Designing a minibinder against ribosomal protein uL23m

The target was large ribosomal subunit protein uL23m from Pentapetalae, possibly one domain of it.

Target sequence: MGISSLLDLPIQLLMPSSLSPIREISLKTIPHASKIDIKNVLEARYGFEVEKVNTLNMKGKKKNRGGWVIAKPNYKKAYVTLKRPLSTSQDLLPQSSMIKD

Starting binder sequence: DERLLRAHERWWRAGRRLIRRYPAIEVWPGITPHRISMEVEPKEGEEMPPDTRELRRLLREVRRAFRELERVAEEVAEEAAEEAQ

Co-folded model of the target and the binder:
């Protein structure tokens, strides 16, 4: 069992539609992640300089497939303000693409 | 590694093409400890656009580019693991 909560935190970043400098990013993660957890992971995995983090807990969407209604898991959405804007899509490539142990 | 960067750029380009054509759609790339992932879903409070041939084509392009990115990332990780032994 490795270090599980911070280093294992699943994060999905919103793909921005704009090519202009990006100062705010949106992400999804698990509901019990704290603002500090999110900041630390973004700094460790992506090297972002995080100014502030705002979070909102969200209900998972329901699917209708062949008459079945299935709810997706709940999640936390976070809006992260960066001290330094990102300028290219390469800035969104994780610095570590694999588990670091 | 240039293979990974090129595959990543192709995937981002395909994803941006999708979301520029259909602004109600969001693409959520992610990394877990074991793999990369991608989710495609409508913005909060919106529904998916009508299922047209054009939407299906753009979705296929994004998914195909993502599968290529997965293969390249796996190859790069395997090569790095062999060197680290």

Every structure and every effect on binding described here was predicted by computation, not measured.

The first variant, I31F, ranked level with the starting design, which remained the incumbent. In the binder's first strand, Phe31 kept the backbone hydrogen bonds to target Ile11 and Arg45 and the contact with Pro94, and also reached Met98. There was apparently room for a ring, but no benefit.

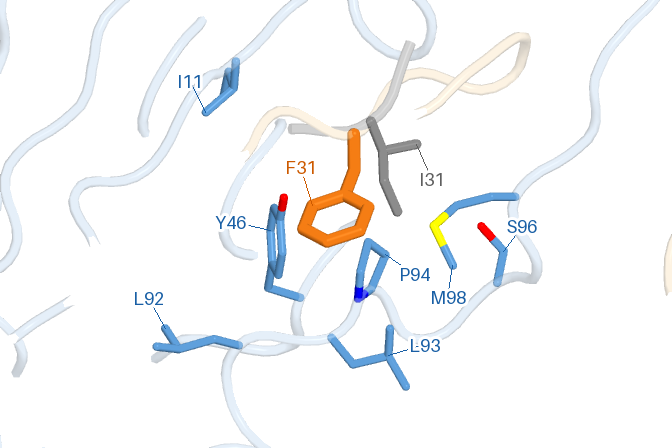
The I31F swap near target Ile11, Pro94 and Met98, with the old side chain gray, the new one orange and target residues blue. Each close-up shows one of several predicted models, with close polar atoms joined by dashes; a bond that most other predictions lack is treated as absent in the text.

With E41K, predicted affinity decreased. Glu41, in the binder's second strand, had formed a salt bridge with target Lys28, and the variant could not be placed reliably on the target. Reversing the charge probably turned an attraction into a repulsion.

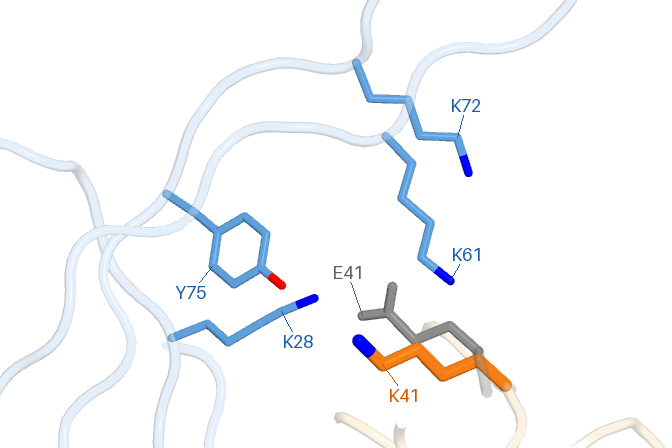
The E41K swap with target Lys28, Lys61, Lys72 and Tyr75.

R20F left the ranking essentially unchanged. Arg20, in the binder's first helix, had only grazed target Ser17, whereas phenylalanine lay against both Ser17 and Leu19. Binder Ile31 meanwhile lost its hydrogen bond to target Arg45, and the swap was not kept.

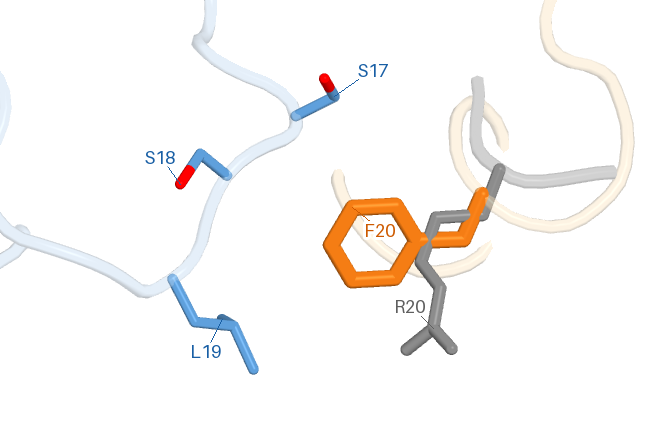
The R20F swap beside target Ser17, Ser18 and Leu19.

E26I/G30V/K43F ranked lower. In the binder's first strand, Glu26 had rested on target Leu14 and Gly30 had brushed Ile11 and Gln12, while the binder's loop residue Lys43 had just reached target Lys61. The variant had no trustworthy pose, and none of the three hydrophobic replacements could be singled out.

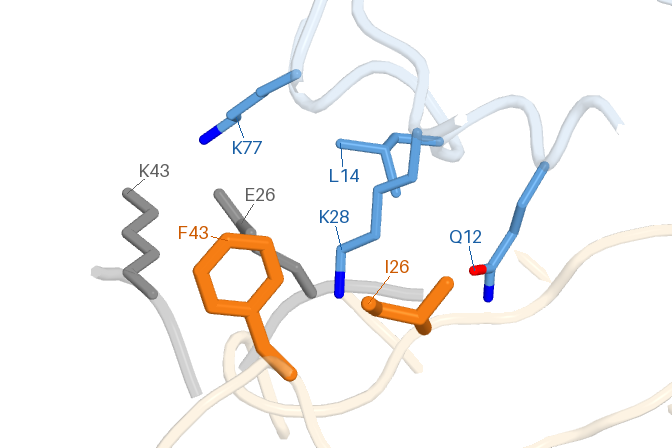
The E26I and K43F swaps with target Gln12, Leu14, Lys28 and Lys77.

The modelled interface deteriorated with E9I/R20K/V27T, again leaving the binder's placement uncertain. Isoleucine could not make the hydrogen bond from binder Glu9, in the first helix, to target Gln90. Threonine brought a hydroxyl to strand position 27, where valine had packed on target Met15 and paired with its backbone. Either swap could have hurt, and the conservative R20K was not tested separately.

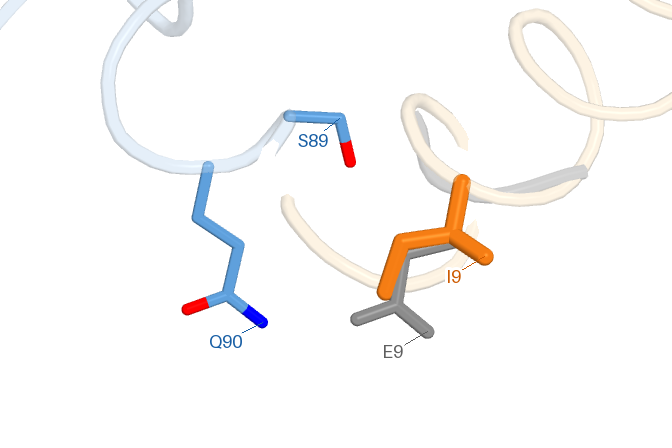
The E9I swap near target Ser89 and Gln90, with the variant laid onto the earlier design's pose.

H8Y/G30A/E46V ranked higher and became the incumbent. In the binder's first helix, His8 had contacted target Leu93. Tyrosine, a longer ring tipped with a hydroxyl, also packed on Ser89 and hydrogen-bonded to its backbone. Binder Ala30 settled against target Gln12, while loop position 46 made no lasting contact before or after. Binder Arg16 gained a hydrogen bond to the backbone of target Pro16, and binder Ile31 lost its backbone bond to target Ile11. The new contacts at positions 8 and 30 were plausible contributors, but the credit could not be divided.

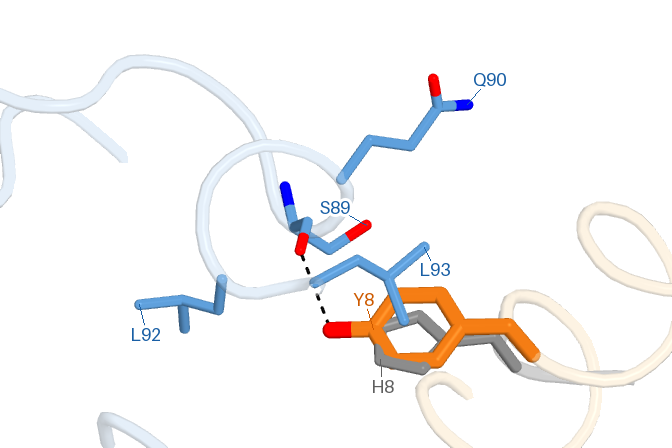
The H8Y swap among target Ser89, Gln90, Leu92 and Leu93.

Predicted affinity increased with L4W, which was carried forward. Leu4, near the start of the binder's first helix, had made no consistent contact, but tryptophan reached target Leu93 and Ile99. Covering these nonpolar side chains with a broad ring probably helped. Binder Glu41 also gained a salt bridge with target Lys72, while binder Leu5, Pro29 and Glu39 each lost an interaction.

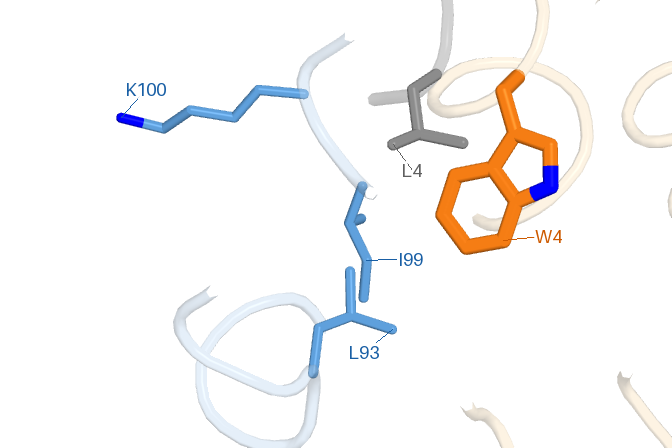
The L4W swap with target Leu93, Ile99 and Lys100.

P29A improved the modelled interface and became the new incumbent. Both proline and alanine at this position in the binder's first strand made a backbone hydrogen bond with target Leu13. Proline's ring restricts the backbone, so alanine may have let the paired strands sit more comfortably. Elsewhere, binder Ser37 gained a hydrogen bond to target Gln12, and binder Ile19 lost contact with target Ser17.

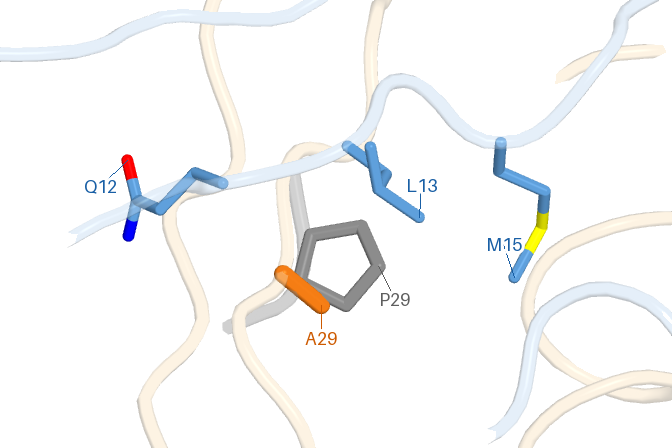
The P29A swap beside target Gln12, Leu13 and Met15.

E39M ranked lower. Glu39, in the binder's second strand, had lightly touched target Gln12 and Lys28, and methionine only skimmed Gln12. The binder shifted: its Tyr8 lost the bond to target Ser89, and its Trp12 left target Ser89 and Leu92 for Ser18. Removing a negative charge near Lys28 may have mattered, though such faint contacts explained little.

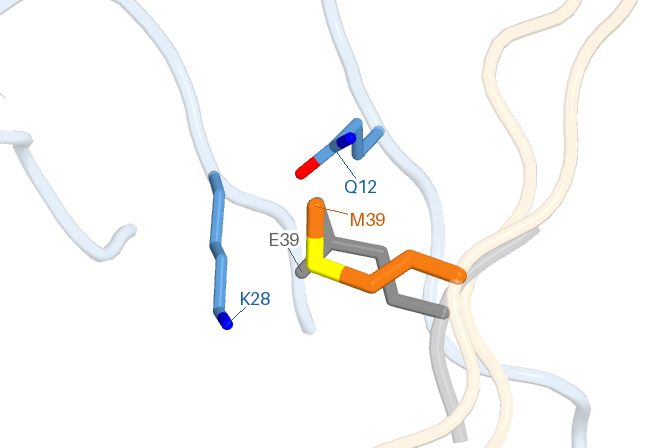
The E39M swap with target Gln12 and Lys28.

A30L/I31M/R35T decreased predicted affinity. On the binder, Leu30 lay against target Ile11 instead of Gln12, Met31 made only glancing contacts where isoleucine had packed on target Leu93, and Thr35 lost arginine's faint touch on target Pro10. The bond from binder Ser37 to target Gln12 also disappeared. The strands may have fitted less snugly, but no single swap could be blamed.

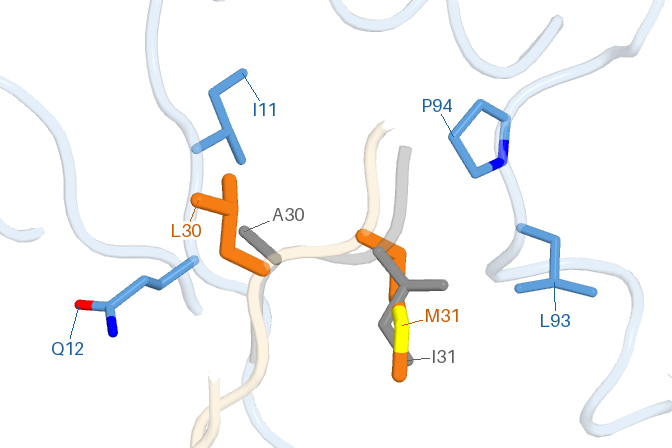
The A30L and I31M swaps with target Ile11, Gln12, Leu93 and Pro94.

The modelled interface deteriorated with I19L. Ile19, in the binder's first helix, had packed on target Met15, which leucine scarcely reached, and binder Arg16 lost its contact with Met15 too. The two side chains are isomers, so the position of the branch seemed to matter more than hydrophobicity alone.

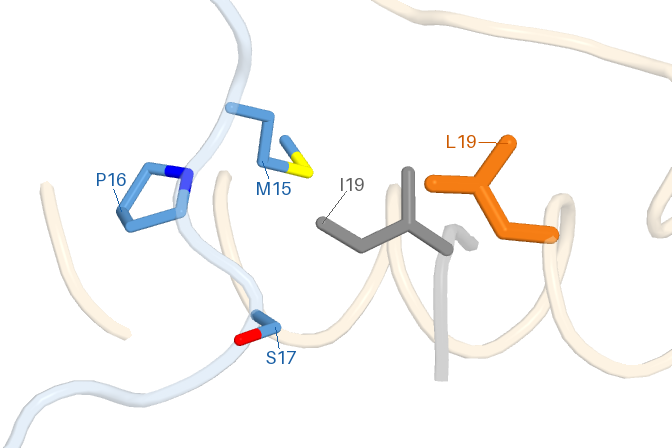
The I19L swap beside target Met15, Pro16 and Ser17.

E41P ranked far lower. The salt bridge to target Lys28 vanished, the binder shifted, and its Tyr8 lost both the bond to target Ser89 and the contact with Leu93. As with lysine here, losing the negative charge was a likely cause. Proline, which lacks a backbone NH, may also have disturbed the strand.

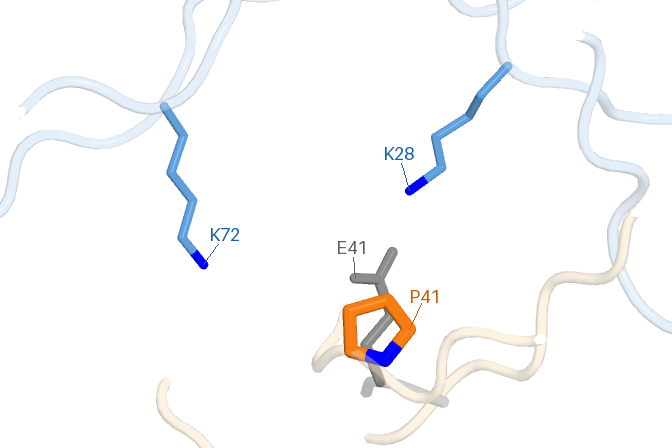
The E41P swap with target Lys28 and Lys72.

Predicted affinity decreased with Y8I. Isoleucine still touched target Leu93 but neither packed on Ser89 nor bonded to its backbone, and binder Trp4 and Ile31 both lost contact with Leu93. A short nonpolar side chain apparently could not do both of tyrosine's jobs.

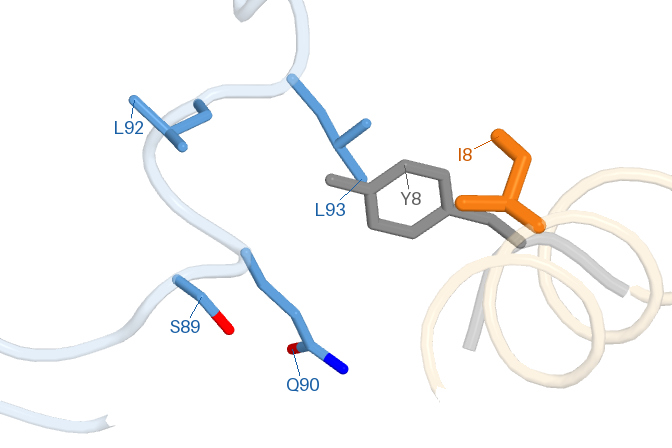
The Y8I swap among target Ser89, Gln90, Leu92 and Leu93.

With Y8W, the modelled interface deteriorated sharply. Tryptophan kept the hydrogen bond and both of tyrosine's packing partners, and added target Leu92. However, binder Ile31 moved from target Leu93 to Pro94, and binder Ser37 and Glu44 lost their links to target Gln12 and Met58. The bulkier ring may have unsettled the wider fit, although the local contacts did not explain so large a drop.

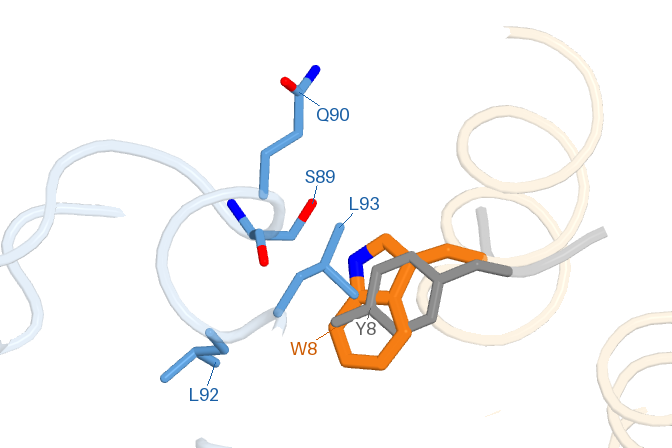
The Y8W swap among target Ser89, Gln90, Leu92 and Leu93.

S37H ranked lower. In the binder's second strand, histidine kept serine's hydrogen bond to target Gln12 and added packing against it. Yet binder Tyr8 lost its Ser89 bond and Leu93 contact, and binder Trp12 also left target Ser89. The larger side chain may have been accommodated at the helix's expense.

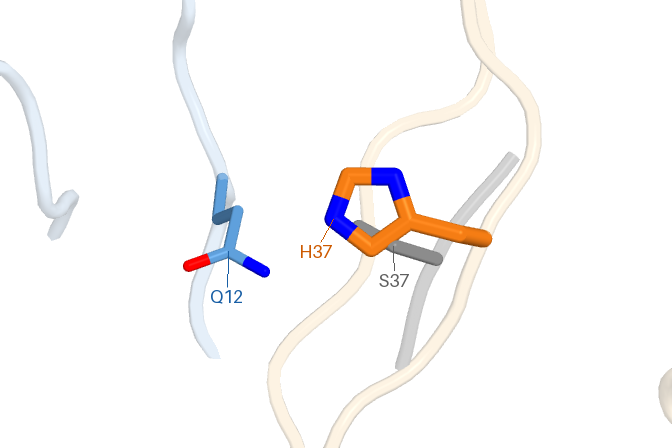
The S37H swap beside target Gln12.

R20L made no clear difference to predicted affinity and was not adopted. Arginine had brushed target Leu19, and leucine brushed Ser17 instead. Together with R20F, this suggested that binder position 20 was peripheral.

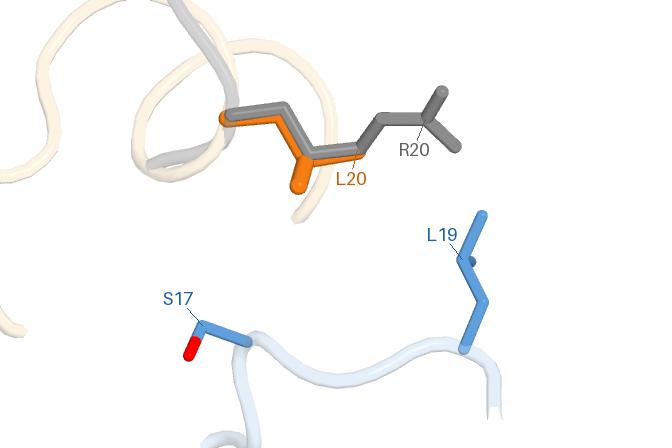
The R20L swap with target Ser17 and Leu19.

T32A ranked about the same as the incumbent, which stayed in place. Thr32, in the binder's first strand, had packed on target Pro94, and the smaller alanine hardly reached it. That contact seemed to contribute little.

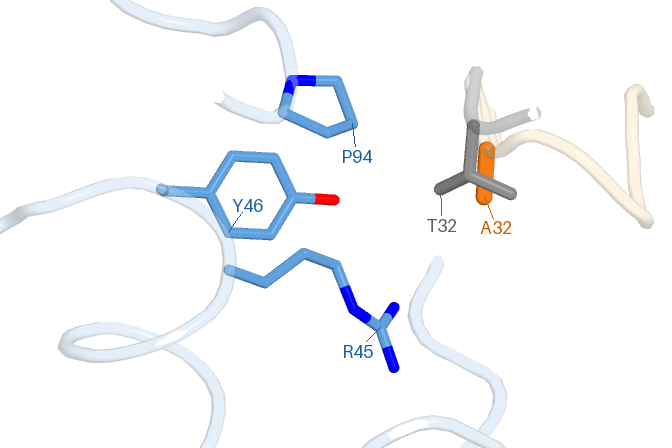
The T32A swap near target Arg45, Tyr46 and Pro94.

L5S/W12I/R16N decreased predicted affinity greatly. All three swaps shrank side chains in the binder's first helix. Leu5 had only grazed the target, but Trp12 had spanned target Met15, Pro16, Ser89 and Leu92, and isoleucine lost the latter two while gaining Leu19. Arg16 had packed on target Met15 and Leu19 and bonded to the backbones of Pro16 and Ser17, whereas asparagine merely rested on Ser17. The binder also shifted. Positions 12 and 16 were the likelier causes, though neither was isolated.

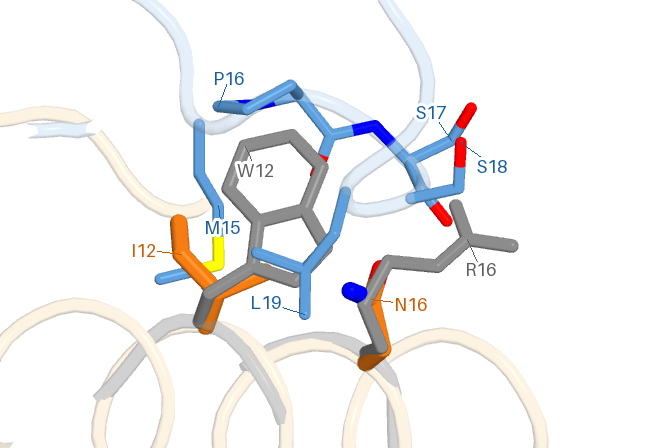
The W12I and R16N swaps with target Met15, Pro16, Ser17 and Leu19, the old binder laid onto the new pose.

The best design overall carried L4W/H8Y/P29A/G30A/E46V. It ranked far higher than the starting design, and its interface was predicted with confidence.

Final binder sequence: DERWLRAYERWWRAGRRLIRRYPAIEVWAAITPHRISMEVEPKEGVEMPPDTRELRRLLREVRRAFRELERVAEEVAEEAAEEAQ

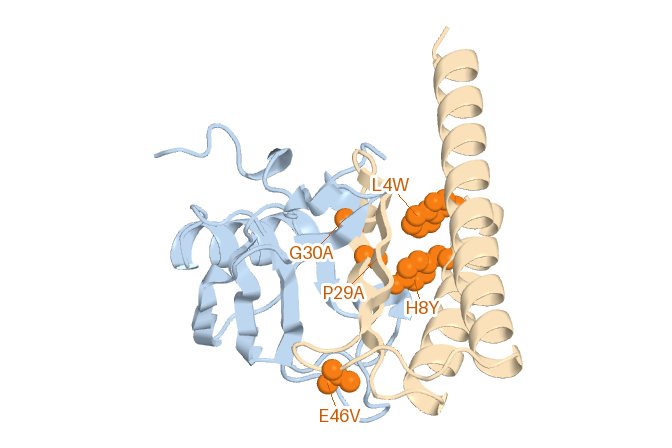
The final complex, with the target pale blue, the binder pale orange and side chains that differ from the start as orange spheres.

For this target, the predictions favored a binder that combined a paired strand with a helix rich in aromatic side chains. In the strand, binder Val27 and Ala29 bonded to the backbones of target Met15 and Leu13, with alanine preferred to proline, while binder Trp28 covered target Gln12, Leu14 and Ser26 to Lys28. In the helix, the favored residues were tryptophan at position 4 against target Leu93, tyrosine at 8 for the Ser89 backbone, and isoleucine at 19 against Met15. Binder Trp12 and Arg16 also appeared worth keeping, on less direct evidence.

In the second strand, the predictions favored a small polar residue at 37 facing target Gln12, and glutamates at 39 and 41 near Lys28. Binder positions 20 and 32 tolerated change. They disfavored removing either glutamate, shrinking or enlarging Tyr8, and adding bulk at 37, even when the larger side chain made extra contacts of its own.